# Editing a minibinder against a major tail protein

The target is the major tail protein of *Gemmiger formicilis*.

Target sequence: MSKDKVLFNLKNAHYAKHKVTGEDGTITFDTPVAIPGSVSLSLDAEGEVTKFYADGIVYYVCQSNNGYSGDFEVAMFPEQMMLDIWGMTKSKNGLIVENANVKPASFALLFEVDGDTTGRKYVLYNCSATRPGINANTKSETTDPDTQTSTITVSPMADGTIKAHTADDATPATLNGWYTSVTLPTDAT

Starting binder sequence: SRVLYFLKIQFFWMGNPYEVIKAAIKYYNLSDEEIVEEVVKVLEQFGLPYSDEMIESFRKFIKKQRQ

Predicted complex (target, then binder):
């Protein structure tokens, strides 16, 4: 395995918890919640490659059938995310309580990438993340602030959907609404 | 480099080296050979093989895009 991880320097990261709707287990998404201070997302670069010919040139199609895994780095995960995703509870007297018996929730991750001059907006529809650990920075010549890191797994949804991004011709409604609700594909089935 | 970083992002989401070429042309002032070199680096970093035929198709595509 000689593949590098793909690093995304994050802007405007938001999570949207999955919500099971109805008895058939249909997944919808809660309203996205901002994750201020998001630093980076790195994902394993993997995929199957299929070649095809079109218009006198060779195309690759690179797809991951198993999803992606990697690390999500934040200055400090918000309290609301600790409650929503990692099942912490807030007691009446103001404690934030971790419970070993609670399974982490799945969520969509929405973001933009610093250094991506296209201005595209991105979504990973089905993420699972471990409870955060704290990165101990190497103190060789400079002191960097500590961050929190979670191991993130991105998997296909039941219909096979993994990820999306805004096209160059995305409607103003799609662009302006990116962080008010999770945008699902309406033209692809 | 910044160019390679950007082009890796494009390839991750698009999965198509010809879309990466379009992005390189649109957003950077690179020569044809510089574009080919960067696309090859992207393929190498994703662990993907490439051939002389494929590289020549990249050159043809670049010329077509610049017309």
């Amino acid at each position: 395995m000689s593949k590098d991880k793909v690093l995304f320097n994050l802007k405007n990261a938001h999570y949207a918890k999955h919500k099971v709707t109805g008895e058939d287990g249909t997944i919808t998404f809660d309203t996205p919640v901002a994750i201020p201070g998001s630093v980076s997302l790195s994902l394993d670069a993997e995929g199957e490659v299929t070649k095809f010919y079109a218009d006198g040139i060779v195309y690759y199609v690179c797809q991951s059938n198993n999803g992606y895994s990697g690390d999500f780095e934040v200055a400090m995960f918000p309290e609301q995310m600790m409650l929503d995703i990692w099942g912490m509870t807030k007691s009446k007297n103001g404690l934030i309580v971790e419970n070993a018996n609670v399974k982490p929730a799945s969520f969509a991750l929405l973001f933009e990438v610093d250094g991506d001059t296209t201005g595209r907006k991105y979504v990973l529809y089905n993420c699972s993340a471990t409870r955060p650990g704290i990165n101990a920075n190497t103190k060789s010549e400079t002191t960097d602030p500590d961050t929190q890191t979670s191991t993130i797994t991105v998997s296909p949804m039941a219909d096979g959907t993994i990820k999306a991004h805004t096209a160059d011709d995305a409607t103003p409604a799609t662009l302006n609404g990116w962080y008010t609700s999770v945008t699902l594909p309406t033209d692809a089935t | 480099s910044r160019v390679l970083y950007f082009l890796k992002i494009q390839f991750f989401w698009m999965g198509n080296p010809y879309e990466v070429i379009k992005a390189a042309i649109k957003y950077y002032n690179l020569s044809d050979e510089e574009i080919v070199e960067e696309v090859v680096k992207v393929l190498e970093q994703f662990g993907l093989p490439y051939s002389d035929e494929m590289i020549e198709s990249f050159r043809k595509f670049i010329k077509k895009q610049r017309q």

All structures and binding outcomes here are computed predictions, not measurements.

## Around the target's Arg120 and Gly115

Trial 1 changes binder alanine 23, which has no stable target contact from helix 2, to aspartate. Should this be considered a downgrade from the starting design, our initial reference?

Result: No, it is a large predicted upgrade and becomes the reference. Asp23 forms a salt bridge with target Arg120, while helix 1 contacts rearrange. The carboxylate probably helps by pairing with a charge that alanine cannot engage.

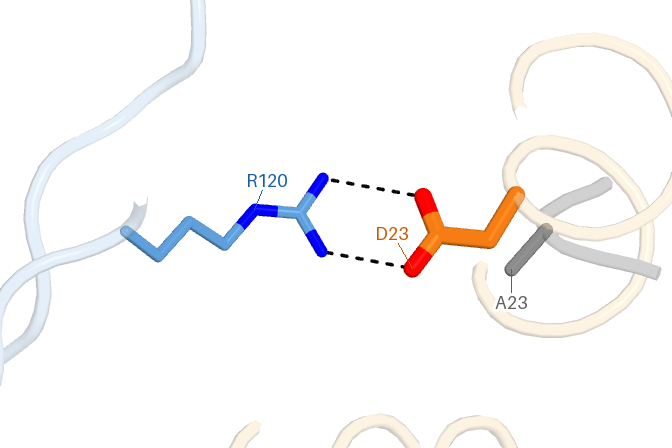
Alanine 23 to aspartate beside target Arg120, with the old side chain gray, the new one orange and target residues blue. The close-ups each come from a single predicted structure, whose polar contacts are dashed; the text counts only contacts that most of the models share.

Trial 2 changes binder arginine 2, which grazes target Gly115 from helix 1, to histidine. Is this harmful or helpful?

Result: Neither, apparently: predicted binding is similar, and the reference stays. His2 makes no lasting contact, suggesting that this position contributes little.

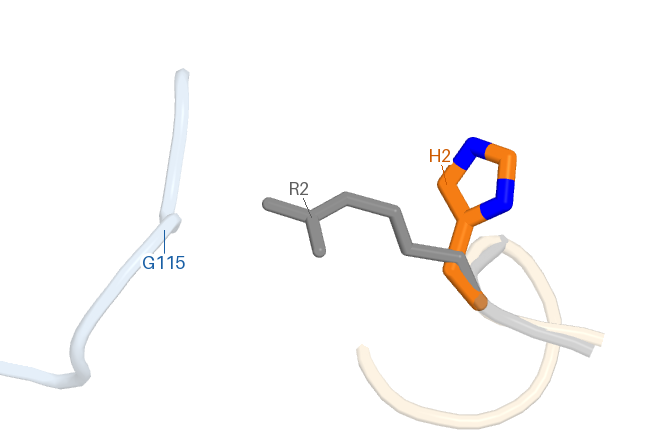
Arginine 2 to histidine, with target Gly115.

## Helix 1 and the target's strands

Trial 3 changes binder tryptophan 13 to phenylalanine. The tryptophan rests against target Phe8, Tyr122, Leu124, Lys163, Ala164 and His165. Does this strengthen the binder's hold?

Result: No, predicted binding stays roughly where it is, and the reference is kept. Phe13 reaches the same residues, so a smaller aromatic ring seems sufficient.

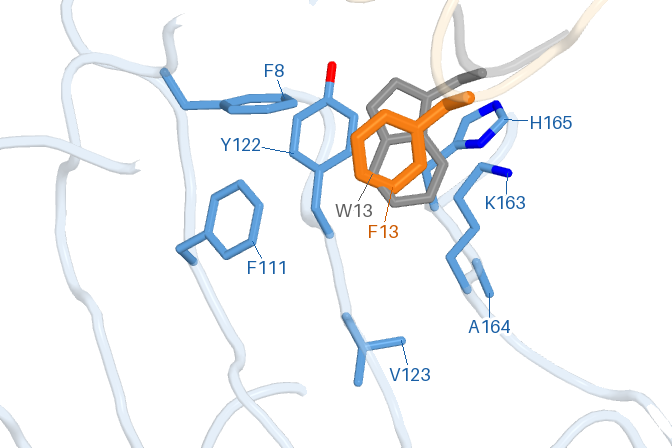
Tryptophan 13 to phenylalanine among target residues including Phe8, Tyr122 and His165.

Trial 4 changes binder arginine 2 to leucine, phenylalanine 11 to arginine and tryptophan 13 to threonine. Arg2 grazes target Gly115, Phe11 touches target Cys62, and Trp13 fills the site just described. Does this variant enhance binding?

Result: No, it greatly reduces predicted binding and is dropped. No reliable pose emerges, so its contacts are unknown. Losing the ring at position 13 is a plausible cause, though the edits are not separated.

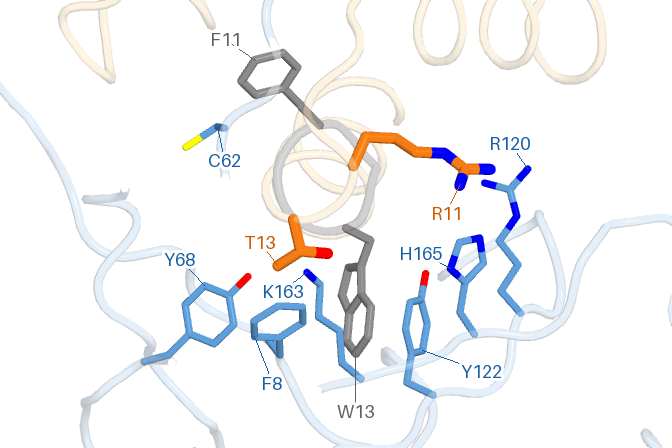
Tryptophan 13 to threonine and phenylalanine 11 to arginine, overlaid on the reference pose near target Phe8, Cys62 and Tyr122.

Trial 5 changes binder arginine 2 to histidine, glutamine 10 to lysine and methionine 14 to glutamate. The old residues respectively graze target Gly115, hydrogen-bond to target Arg120 and lean on target His165. Can these edits be regarded as beneficial?

Result: Yes, they are predicted to be beneficial, and all three enter the reference. Glu14 hydrogen-bonds to target His165, Lys10 lies against target Arg120 despite their like charges, and His2 remains peripheral. Binder Ile9 and Phe12 gain contact with target Tyr122 and Lys163, respectively. The new hydrogen bond may contribute, but this trial cannot assign credit.

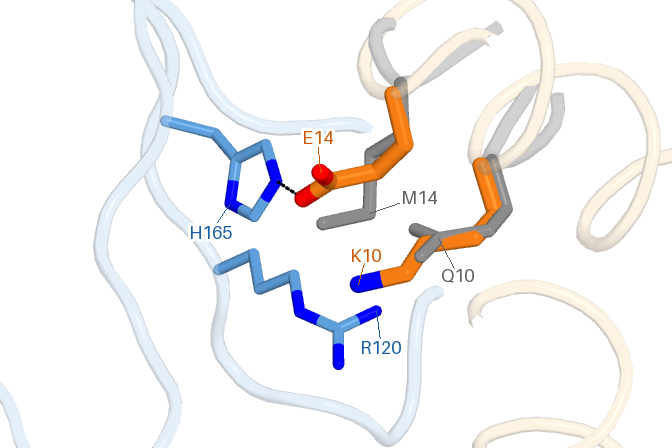
Glutamine 10 to lysine and methionine 14 to glutamate, with target Arg120 and His165.

## The aromatic contacts and neighboring loops

Trial 6 changes binder phenylalanine 12 to leucine, asparagine 16 to valine and proline 49 to tryptophan. Phe12 nestles against target Val6, Phe8, Leu43, Tyr68 and Lys163, its backbone hydrogen-bonding to that lysine. In the binder's loops, Asn16 brushes target Val61 and Pro49 has no stable partner. Should this variant be considered a downgrade?

Result: Yes, a large predicted downgrade, so the reference stays. Leu12 loses both interactions with target Lys163. Val16 meets target Tyr59, and the Trp49 backbone bonds to target Tyr60. Leucine may fill the site less well, though either loop edit could also be responsible.

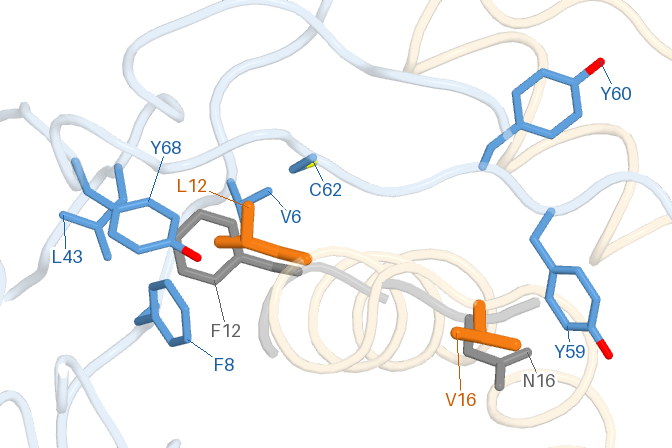
Phenylalanine 12 to leucine and asparagine 16 to valine, near target Phe8, Leu43, Tyr59 and Tyr68.

Trial 7 changes binder tyrosine 5 to phenylalanine, tyrosine 18 to glutamine and tyrosine 28 to aspartate. Tyr5 hydrogen-bonds to the target backbone at Leu7 and Asn9 and touches target Leu7 and Val113. Tyr18, in helix 2, meets target Tyr59, while loop residue Tyr28 skims target Thr117 and Thr118. Is the combination harmful or helpful?

Result: Very harmful, according to the prediction, and it is discarded. Phe5 keeps only its packing against target Leu7, Gln18 still meets target Tyr59, and Asp28 has no stable partner. The missing hydroxyl at position 5 may explain part of the loss.

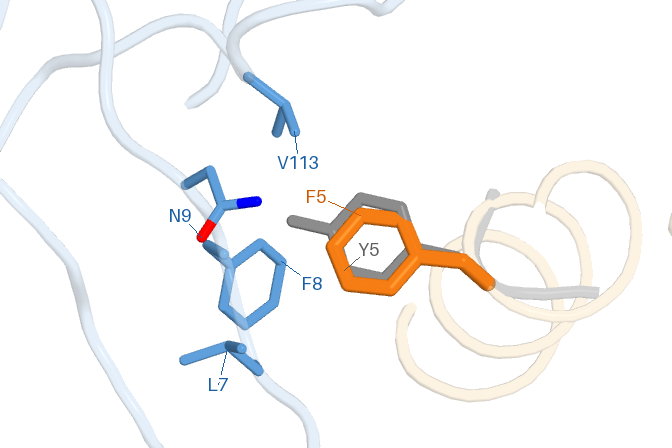
Tyrosine 5 to phenylalanine, with target Leu7, Phe8, Asn9 and Val113.

Trial 8 changes binder lysine 10 to aspartate, asparagine 16 to phenylalanine and tyrosine 27 to threonine. Lys10 adjoins target Arg120, and Asn16 brushes target Val61. Tyr27, in helix 2, touches target Thr118 and Asp168, hydrogen-bonding to the latter. Do these edits strengthen the binder's hold?

Result: No, predicted binding gets much weaker, and the reference stands. The pose shifts, Phe16 reaches target Ile57 and Tyr59, and Thr27 loses contact. Asp10 gains a salt bridge to target Arg120 while Asp23 loses its own, so the two aspartates may compete for one partner.

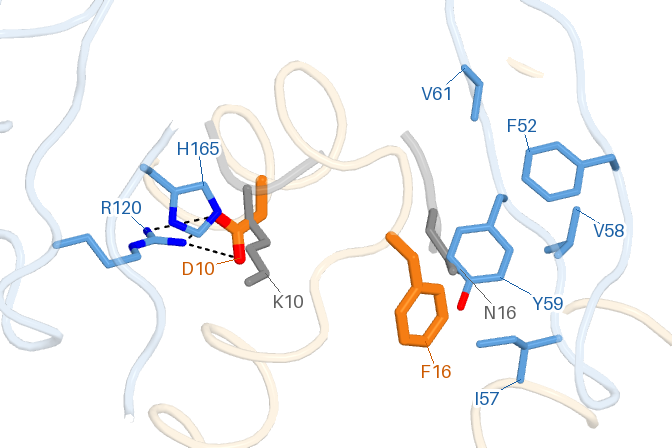
Asparagine 16 to phenylalanine and lysine 10 to aspartate, near target Ile57, Tyr59 and Arg120.

## Along helix 1 and into the next loop

Trial 9 changes binder phenylalanine 11, which now lacks a stable target contact, to tyrosine. Does this enhance binding?

Result: No, predicted binding is essentially unaltered, and the reference stays. Tyr11 only skims target Tyr60, Val61 and Cys62, so its hydroxyl seems to find no useful partner.

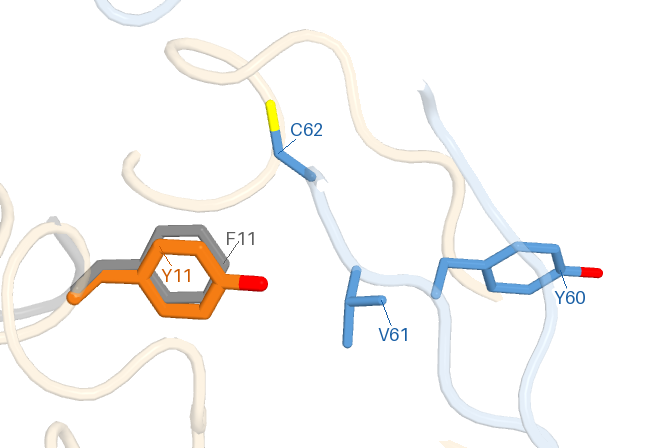
Phenylalanine 11 to tyrosine, with target Tyr60, Val61 and Cys62.

Trial 10 changes binder isoleucine 9, seated against target Phe8, Val113 and Tyr122, to threonine. Can this be regarded as beneficial?

Result: No, it is predicted to be highly detrimental and is rejected. Thr9 retains only target Phe8, which binder Trp13 stops touching. A smaller, polar side chain probably leaves this hydrophobic patch poorly filled.

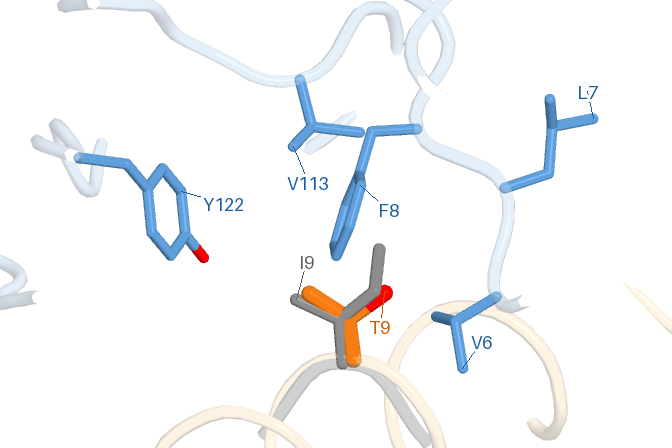
Isoleucine 9 to threonine, near target Phe8, Val113 and Tyr122.

Trial 11 changes binder glutamate 14, hydrogen-bonded to target His165, to threonine. Should this count as a downgrade?

Result: Yes, a predicted downgrade, so Glu14 stays. Thr14 has no stable contact, and binder Phe12 loses its packing against target Lys163. Threonine is probably too short to reach the histidine, which supports a role for Glu14 in trial 5.

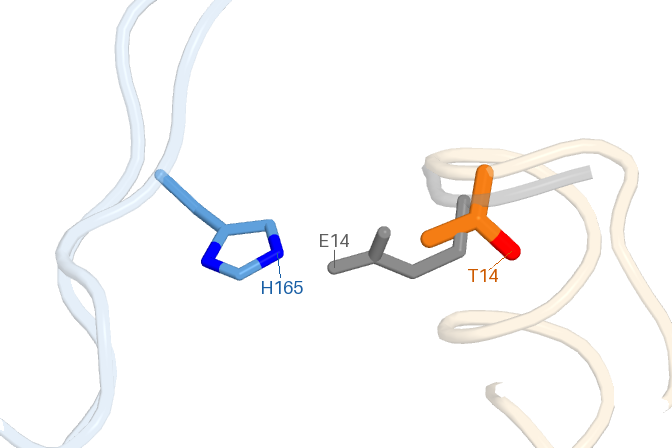
Glutamate 14 to threonine, with target His165.

Trial 12 changes binder phenylalanine 6 to glutamate, proline 17 to leucine and glycine 47 to phenylalanine. Phe6 covers target Val113, Gly115 and Asp116, while Pro17 in helix 2 and Gly47 in a loop lack stable contacts. Are these edits harmful or helpful?

Result: Harmful, apparently: predicted binding falls, and none is kept. Glu6 hydrogen-bonds to target Thr117 but sits near the negative target Asp116. Leu17 engages target Tyr60, Phe47 touches target Ser2, and binder Ile9, Lys10 and Phe12 lose some packing. Repulsion and a looser helix 1 may outweigh the gains.

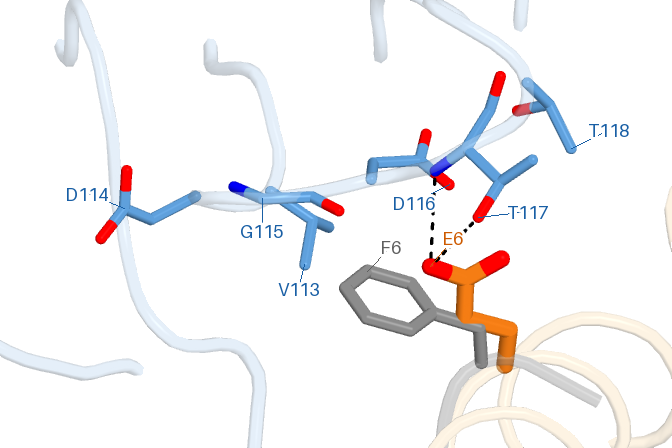
Phenylalanine 6 to glutamate beside target Val113 through Thr118.

Trial 13 changes binder glycine 15, a loop residue brushing target Val61, to methionine. Does this strengthen the binder's hold?

Result: No, predicted binding hardly moves, and the reference remains. Met15 reaches target Val49 and other contacts form with target Tyr60, but binder Trp13 and Tyr18 lose target Phe111 and Tyr59, respectively. Gains and losses may cancel.

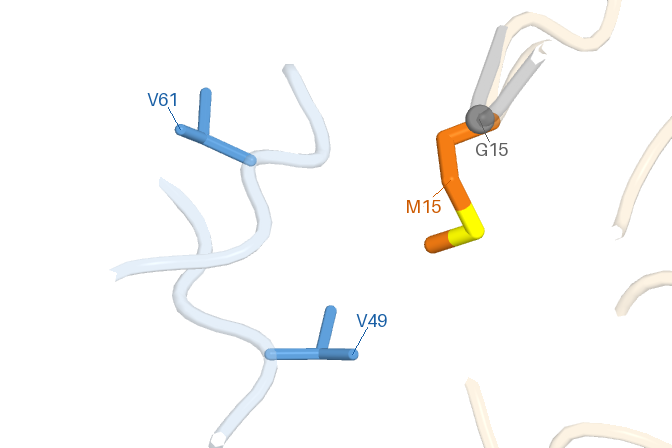
Glycine 15 to methionine, with target Val49 and Val61.

## Helices 1 and 2 together

Trial 14 changes binder tryptophan 13 to phenylalanine, glutamate 14 to threonine and aspartate 23 to phenylalanine. Trp13 fills the site around target Phe8, Phe111 and Tyr122, Glu14 bonds to target His165, and Asp23 pairs with target Arg120 near target Asp168. Does this variant enhance binding?

Result: No, it sharply reduces predicted binding and is dropped. Phe13 misses target Phe111, Thr14 only grazes target His165, and Phe23 lies against target Thr118 and Arg120. Given trials 1, 3 and 11, the lost polar interactions are likelier causes than the smaller ring.

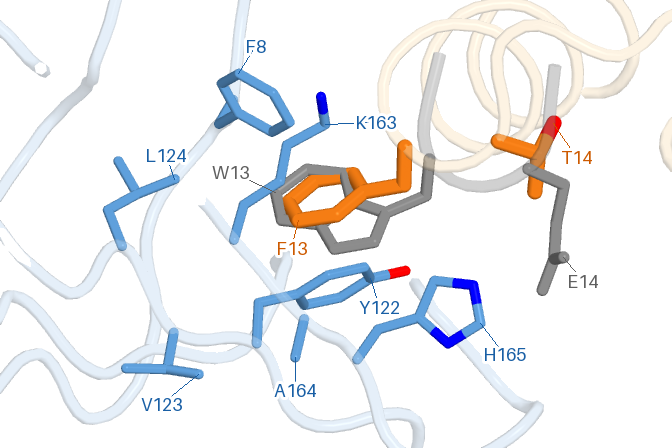
Tryptophan 13 to phenylalanine and glutamate 14 to threonine, near target Phe8, Tyr122 and His165.

Trial 15 changes binder glutamate 14 to serine, tyrosine 18 to arginine and aspartate 23 to tyrosine. Their respective target partners are His165, Tyr59 and Arg120. Can this combination be regarded as beneficial?

Result: No, it is computed to be strongly detrimental, and the reference holds. Arg18 forms a salt bridge with target Asp55 and a hydrogen bond with target Tyr59. However, Ser14 loses contact, and Tyr23 merely rests against target Thr118 and Arg120. The new salt bridge seemingly cannot replace the polar interactions given up.

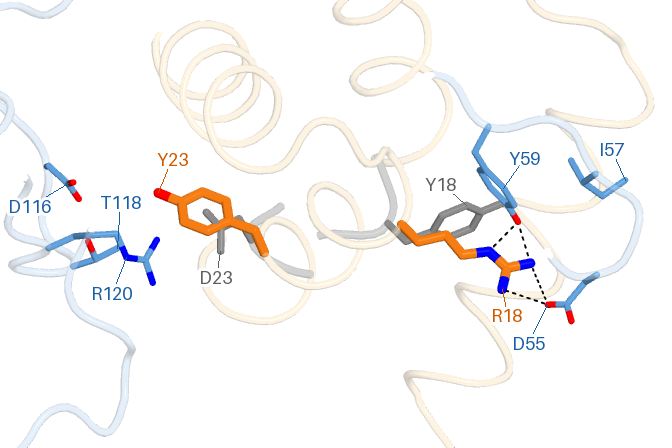
Tyrosine 18 to arginine and aspartate 23 to tyrosine, near target Asp55, Tyr59 and Arg120.

Trial 16 changes binder isoleucine 9 to glutamine, proline 17 to aspartate and tyrosine 28 to glycine. Ile9 sits against target Phe8, Val113 and Tyr122, Pro17 lacks a stable partner, and Tyr28 skims target Thr117 and Thr118. Should this be considered a downgrade?

Result: Yes, a large predicted downgrade, and it is rejected. The pose is too uncertain for contacts to explain why. A polar residue at position 9 is a reasonable suspect, as in trial 10, though the other edits may matter.

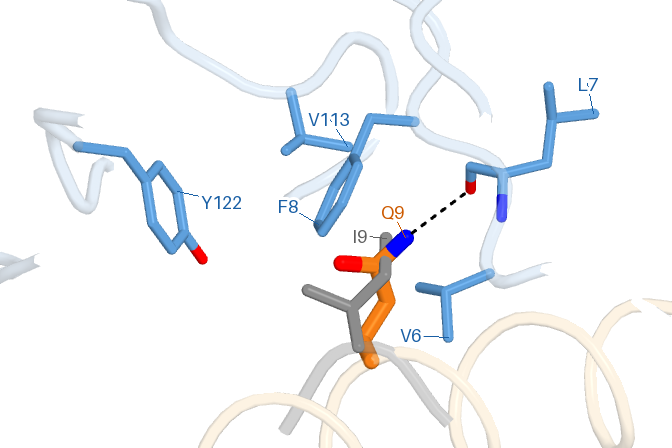
Isoleucine 9 to glutamine, near target Phe8, Val113 and Tyr122.

## The whole interface

The best design comes from trial 5 and is predicted to bind far better than the start. It carries arginine 2 to histidine, glutamine 10 to lysine, methionine 14 to glutamate and alanine 23 to aspartate.

Final sequence: SHVLYFLKIKFFWEGNPYEVIKDAIKYYNLSDEEIVEEVVKVLEQFGLPYSDEMIESFRKFIKKQRQ

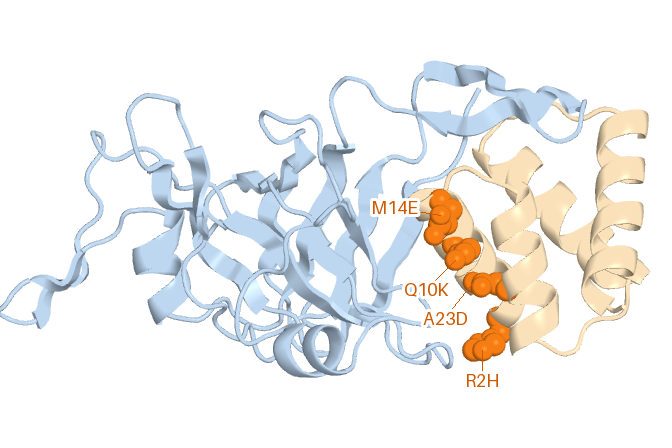
The final complex, with the target pale blue, the binder pale orange and side chains that differ from the start as orange spheres.

The predictions favor a hydrophobic face on binder helix 1 against the strands around target Phe8: isoleucine at 9, tryptophan or phenylalanine at 13, and probably phenylalanine at 12. Beside it, they favor aspartate at 23 for target Arg120 and glutamate at 14 for target His165. Binder Tyr5, Phe6 and Tyr27 also look worth keeping, although, like Phe12, they change only alongside other edits.

Binder positions 2, 11 and 15 tolerate the single edits tried, without predicted gain. The predictions disfavor polar residues at 9, short ones at 14, and combinations that trade away the Asp23 salt bridge or helix 1 packing for new contacts elsewhere.